Biochemist: An exposed phenylalanine sits on a helix of our target, anthranilate phosphoribosyltransferase from Cyanophyceae, and faces a nanobody. Both chains are numbered sequentially, without an antibody scheme.

Target: MHTQPQMHFTSLEQIIQRIFETRCITRLDQQQFMSMVRSAGAIAPQDQALINRVFDALRHGRLKVTD

Starting nanobody, our first incumbent: QVQLQESGGGLVQAGGSLRLSCAASGGSLDIGLMAWFRQAPGKAREFAAGIFVASGFTDYEDSVKGRFTISRDNAKNTMYLQMNSLKPEDTAVYYCAAFIYHSDENLRDPYYKFYWGKGTQVTVSS

Predicted complex (target, then binder):
Amino acid sequence: MHTQPQMHFTSLEQIIQRIFETRCITRLDQQQFMSMVRSAGAIAPQDQALINRVFDALRHGRLKVTD
Amino acid sequence: QVQLQESGGGLVQAGGSLRLSCAASGGSLDIGLMAWFRQAPGKAREFAAGIFVASGFTDYEDSVKGRFTISRDNAKNTMYLQMNSLKPEDTAVYYCAAFIYHSDENLRDPYYKFYWGKGTQVTVSS
Repeated sequence: MHTQPQMHFTSLEQIIQRIFETRCITRLDQQQFMSMVRSAGAIAPQDQALINRVFDALRHGRLKVTD
Repeated sequence: QVQLQESGGGLVQAGGSLRLSCAASGGSLDIGLMAWFRQAPGKAREFAAGIFVASGFTDYEDSVKGRFTISRDNAKNTMYLQMNSLKPEDTAVYYCAAFIYHSDENLRDPYYKFYWGKGTQVTVSS
């Protein structure tokens, strides 16, 4: 029983997990976030919650931005 | 309360240039990402350019790469799109979009929200 779009959730969730484990957001991560904006012209509600965590952490200085 | 205001659109000859501006206003703003989209007559709205605010990382749709340049003035919460070597195919309504921290005293859980401007017309004549 496969009720989830597995590739979408797994890929973004893995990226978010790694960002918080390393406390770094890379150029590749930024490309991935931009790709979501490109494809939809808006961010799906489920993805928006995950991305909100990242931007909230950036706002509070908890993540380092790297090239 | 948060508003995006586009300006700089108009009529220009093929081969010419235009600079679009998008000003964000509405209190204390933390912007995560800004982008330009465009919608040609009879077509779907498509991404043109975007900028990741924290790093300045930029990305472009292939059809505009090398001709369009997105930039941002961090001090003024203003994004720009410099459009060079314009072609009739670039004729569209250009929309500013931004992913902005939403902090409304009436909301329980502040969060980032995607905001859209009203659009500015760019017409490129041959």

Structural biologist: That is target F55, part of a hydrophobic patch with M34 and V37. All structures and binding outcomes here are computed, not measured in the lab.

Biochemist: Is the nanobody mutant with G to L at position 32, G to L at 50 and Y to D at 101 a stronger binder?

Structural biologist: No, it's predicted to be far weaker, with no reliable pose. The glycines graze target F55 and M34, and binder Y101 rests against target R59. Crowding or the lost ring could be responsible.

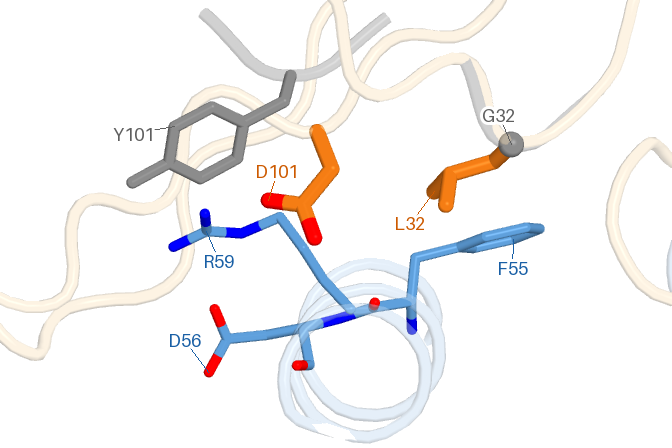
Changes at 32 and 101, overlaid on the incumbent's pose near target F55, D56 and R59, with old side chains gray, new ones orange and target residues blue. Here and below, any dashes link polar atoms that lie close in one sampled model; some don't hold up in repeat predictions, and the text doesn't count them.

Biochemist: Do F to M at position 57, F to G at 99 and Y to W at 101 strengthen binding?

Structural biologist: No, predicted binding gets far weaker, and the pose is uncertain. Binder F57 covers target R27, Q30, Q31 and M34, while binder F99 meets target I43, I51 and F55. Losing both rings probably strips away much hydrophobic contact.

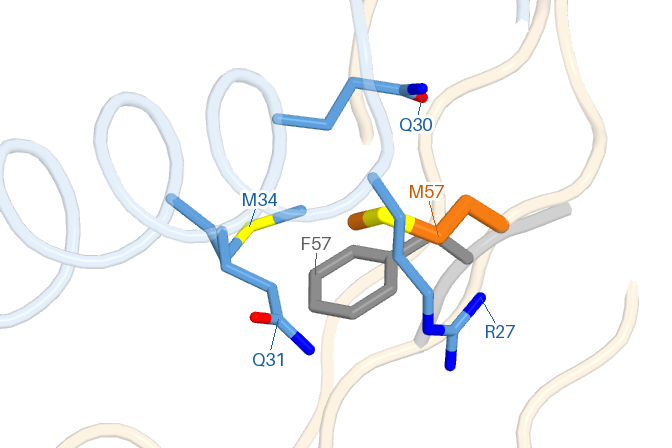
F to M at 57, beside target R27, Q30, Q31 and M34.

Biochemist: Does Y to N at position 112 push affinity up or down?

Structural biologist: Neither, the model suggests, so the incumbent stays. This CDR3 tyrosine touches target F55 and hydrogen-bonds with target Q48, N52 and F55, whereas asparagine only brushes target I43 and Q48. Binder Y101 shifts onto target N52 and F55, perhaps compensating.

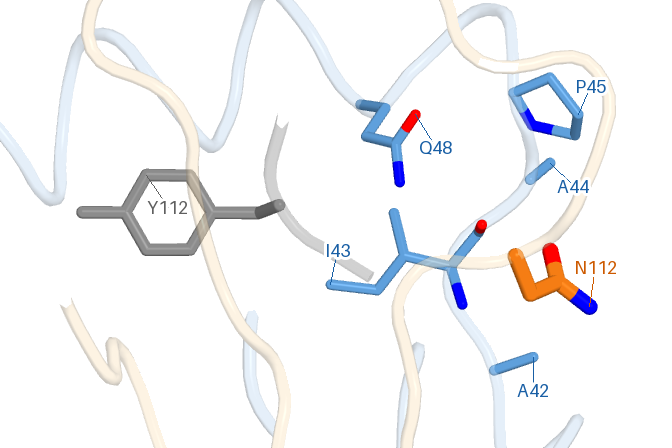
Y to N at 112 near target I43 and Q48, with the old binder overlaid on the new pose.

Biochemist: Is the mutant with G to K at position 32 and F to G at 57 stronger?

Structural biologist: No, far weaker in the prediction, without a trustworthy pose. It puts a long, charged side chain near target F55 and removes the ring over target M34. Either could hurt.

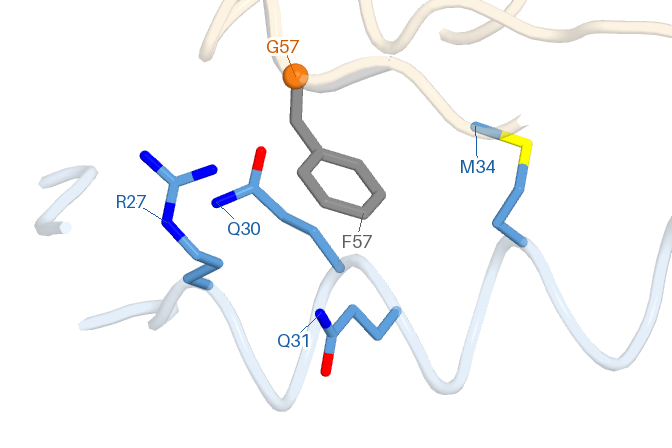
F to G at 57, overlaid on the incumbent's pose by target R27, Q30, Q31 and M34.

Biochemist: Do F to S at position 52, D to M at 59 and Y to N at 111 strengthen binding?

Structural biologist: No, modelled binding falls sharply, with no dependable pose. Binder F52 nestles among target I25, Q30, F33, F55 and L58, a greasy setting for serine. Methionine cannot keep binder D59's salt bridge to target R38, while binder Y111 has little contact to lose.

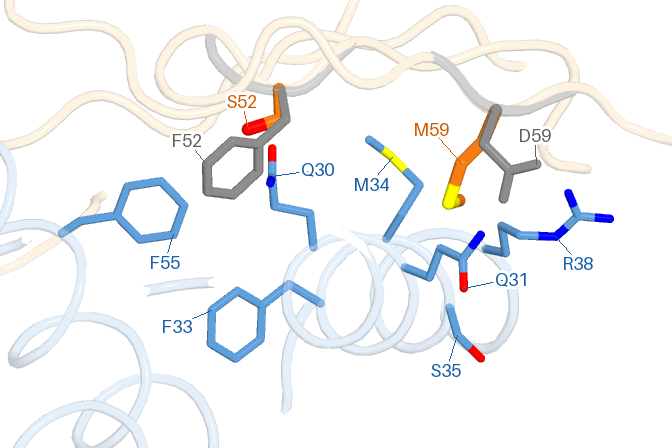
Changes at 52 and 59, overlaid on the incumbent's pose near target F33, R38 and F55.

Biochemist: I'd welcome your opinion on F to T at position 57: up or down?

Structural biologist: Down, by prediction. Threonine hydrogen-bonds to target R27 and Q30 but gives up the ring's contacts with target Q31 and M34. Broad coverage seems worth more here than the new polar bonds.

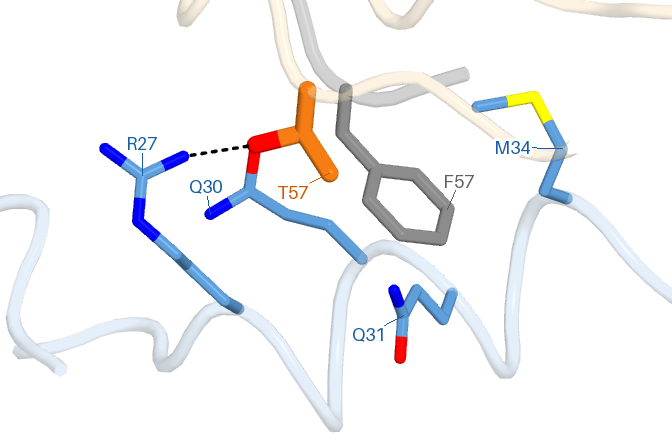
F to T at 57, with target R27, Q30, Q31 and M34.

Biochemist: Is the mutant with F to V at position 99 stronger?

Structural biologist: No, it's predicted to be weaker. Valine keeps target F55 but loses target I43 and I51, apparently for lack of reach. Binder E61 also loses its salt bridge to target R38.

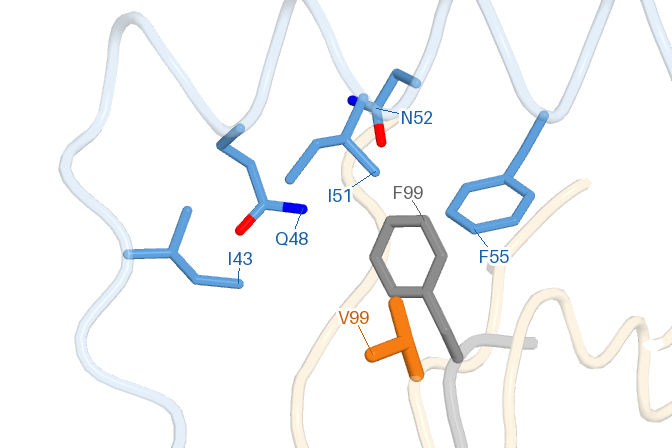
F to V at 99, facing target I43, I51 and F55.

Biochemist: Do L to V at position 33 and G to I at 50 strengthen binding?

Structural biologist: No, computed binding gets far weaker, and no clear pose emerges. Binder L33 lies against target M34 and V37. Valine may fall short of them, or isoleucine may crowd M34.

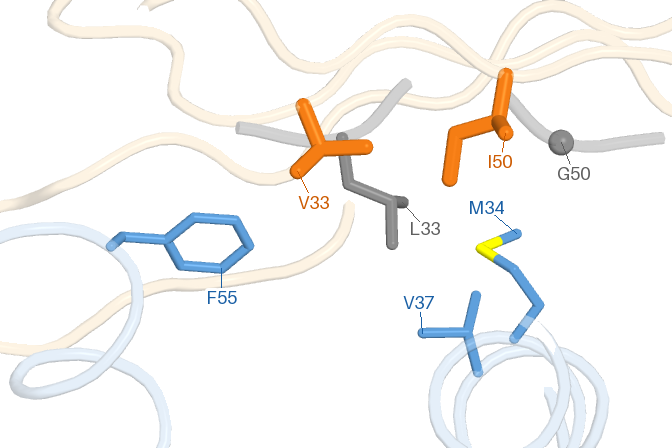
Changes at 33 and 50, near target M34, V37 and F55.

Biochemist: Where do L to V at position 33 and F to S at 52 push affinity?

Structural biologist: Far down in the model, again without a reliable pose. Both shrink side chains on the hydrophobic patch, though their effects can't be separated.

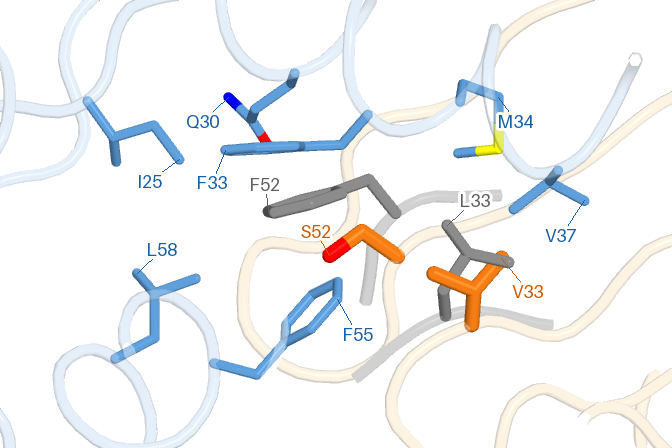
Changes at 33 and 52, with target F33, M34, V37 and F55.

Biochemist: Is the mutant with S to T at position 55 stronger?

Structural biologist: Yes, it's predicted to be stronger and becomes the incumbent. This CDR2 residue keeps its hydrogen bond to target Q30 and now also nestles against target Q30 and V65. The extra methyl probably adds packing without sacrificing the hydroxyl.

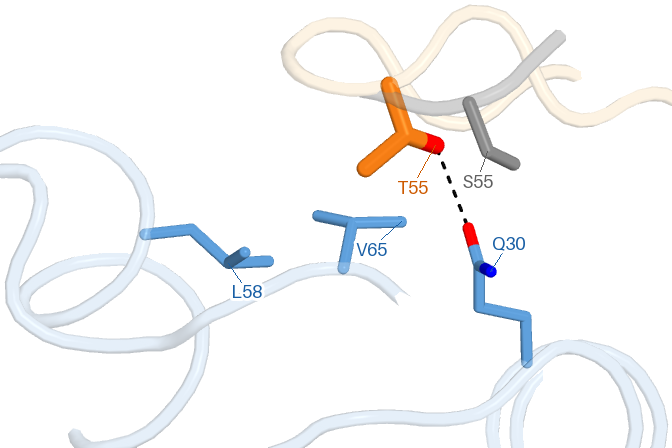
S to T at 55, beside target Q30, L58 and V65.

Biochemist: Do L to P at position 33, F to A at 52 and F to Y at 57 strengthen binding?

Structural biologist: No, predicted binding gets weaker. Proline loses target M34, alanine loses target F33 and F55, and tyrosine loses target R27. Thinner packing overall is a plausible cause.

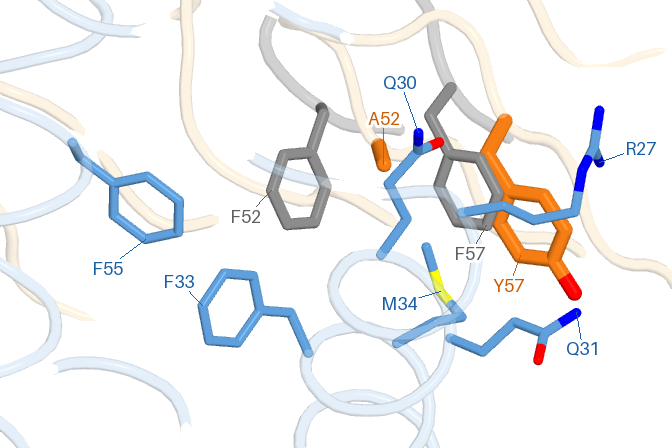
Changes at 52 and 57, near target R27, Q30, F33, M34 and F55.

Biochemist: Do A to V at position 54 and Y to N at 112 move affinity up or down?

Structural biologist: Up, the model says, and both enter the incumbent. Valine settles onto target L58, which alanine only grazes, and binder T55 joins it. Asparagine sheds most of the tyrosine's contacts. Since that change alone looks neutral in the starting design, valine is the likelier contributor, though it isn't tested alone.

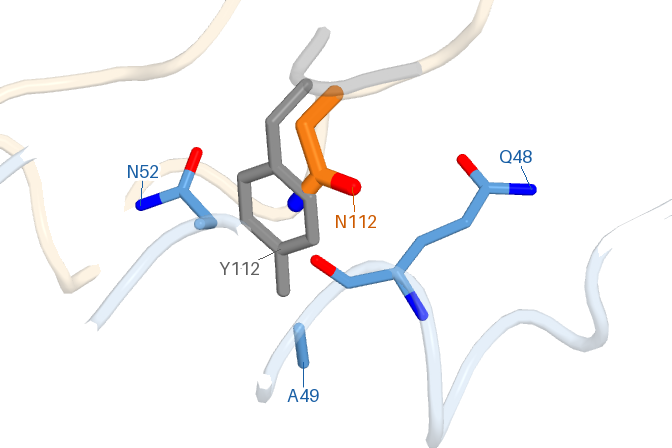
Y to N at 112, near target Q48, A49 and N52.

Biochemist: Is the mutant with F to L at position 99 stronger?

Structural biologist: No, it's expected to be weaker. Leucine retains target F55 but loses target Q48, I51 and N52. As with valine, hydrophobicity without the ring's reach seems insufficient.

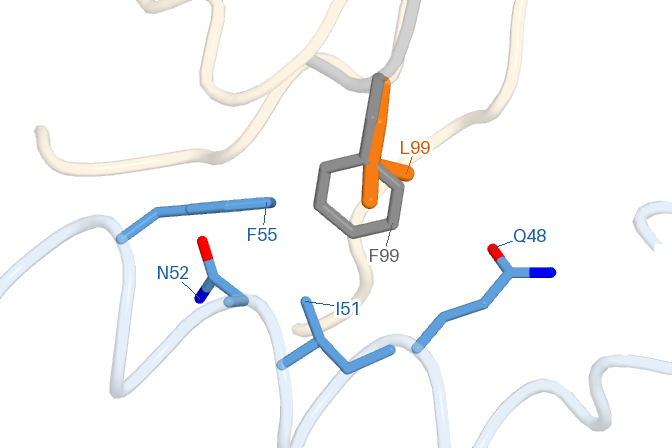
F to L at 99, facing target Q48, I51, N52 and F55.

Biochemist: Do G to V at position 32, G to V at 50 and F to S at 114 strengthen binding?

Structural biologist: No, predicted binding gets far weaker, with the pose unresolved. Both glycines gain bulk, and binder F114's ring over target V37 and G41 disappears. Any of these might matter.

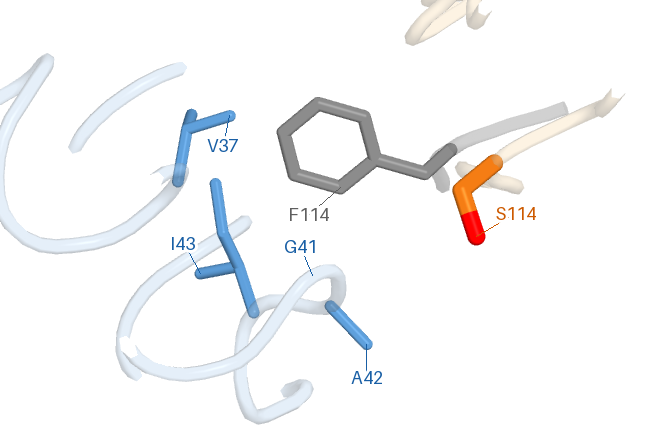
F to S at 114, beside target V37, G41 and I43.

Biochemist: What's your opinion on L to I at position 33, F to I at 52 and N to S at 106?

Structural biologist: Predicted affinity goes up, so the incumbent takes all three. Binder I33 keeps target M34, V37 and F55. Binder I52 keeps target Q30 and F55 but loses F33 and M34, and position 106 has no lasting contact either way. Framework F37 and W116 gain target A40, perhaps through closer seating, but the contacts don't clearly explain the improvement.

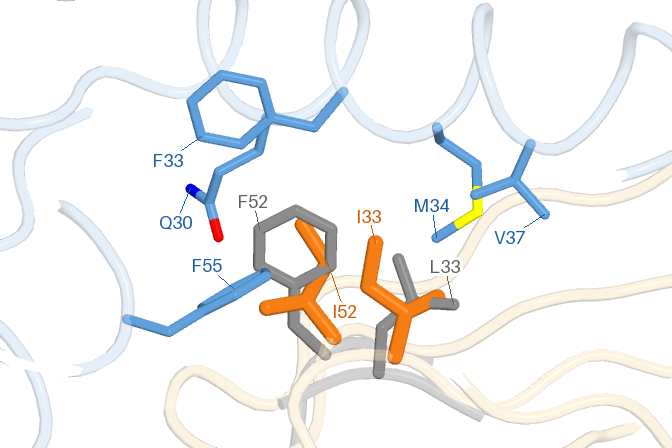
Changes at 33 and 52, with target Q30, F33, M34, V37 and F55.

Biochemist: Is the mutant with D to Y at position 30 and Y to F at 101 stronger?

Structural biologist: No, it's modelled to bind about as well, so the incumbent stays. Binder Y30 still touches target R59 but without the salt bridge. Binder F101 moves onto target Q48 and I51 and keeps F55, all of which binder F99 relinquishes. Gains and losses may cancel.

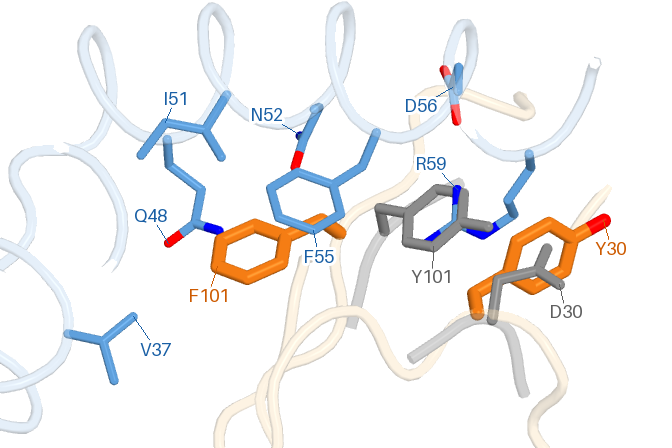
Changes at 30 and 101, near target Q48, I51, F55 and R59.

Biochemist: Do G to Y at position 32, P to Y at 110 and Y to V at 111 strengthen binding?

Structural biologist: No, computed binding gets weaker. Binder Y32 hydrogen-bonds to target N52 and leans on target F55, but binder F99 and Y101 both lose F55, suggesting displacement. The other new residues merely skim target Q48.

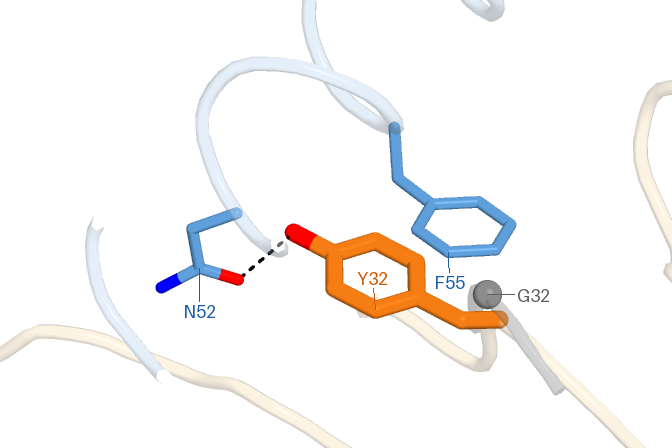
G to Y at 32, beside target N52 and F55.

Biochemist: Do G to F at position 32, V to A at 54 and D to Q at 104 send affinity up or down?

Structural biologist: Down, in the prediction. Binder F32 reaches target F33, I51 and F55, while binder I33 and I52 lose F55, so bulk here may again displace its neighbours. Alanine still touches target L58, and position 104 stays clear of the target.

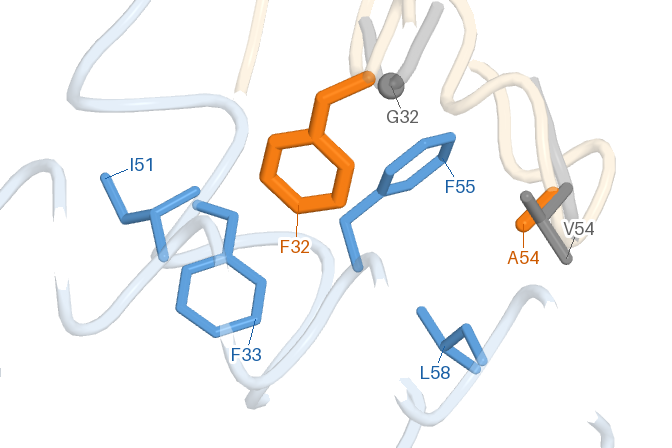
Changes at 32 and 54, with target F33, I51, F55 and L58.

Biochemist: Which design comes out best?

Structural biologist: The incumbent carrying I33, I52, V54, T55, S106 and N112. It has a confident modelled interface and is predicted to bind far better than the start.

Its sequence: QVQLQESGGGLVQAGGSLRLSCAASGGSLDIGIMAWFRQAPGKAREFAAGIIVVTGFTDYEDSVKGRFTISRDNAKNTMYLQMNSLKPEDTAVYYCAAFIYHSDESLRDPYNKFYWGKGTQVTVSS

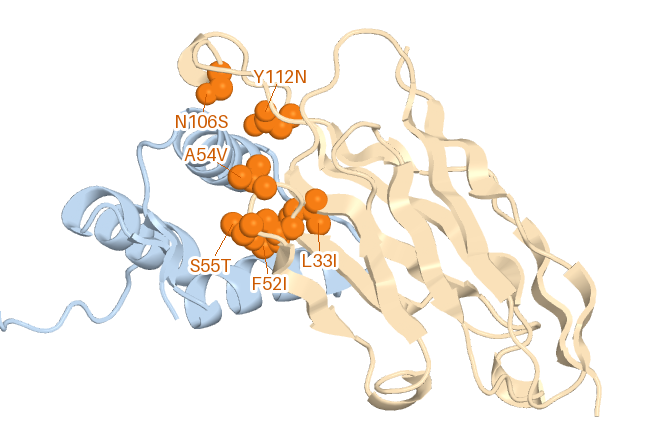
The final complex, with the target pale blue, the binder pale orange and the changed side chains as orange spheres.

Biochemist: What does this target want from a binder?

Structural biologist: The predictions favor hydrophobic coverage of target F55, M34 and V37, with phenylalanine at binder positions 57 and 99 and isoleucine at 33 and 52. Binder V54 and T55 cover target L58, with threonine also hydrogen-bonding to target Q30. Binder F37, F47, Y101 and F114 extend the packing, and binder D30 and D59 pair with target R59 and R38, although the first bridge looks negotiable.

They disfavor smaller side chains at binder 57 and 99, serine or alanine at 52, and replacing the glycines at 32 and 50. The warnings for 32, 50 and 52 are less certain, because those changes always come with others.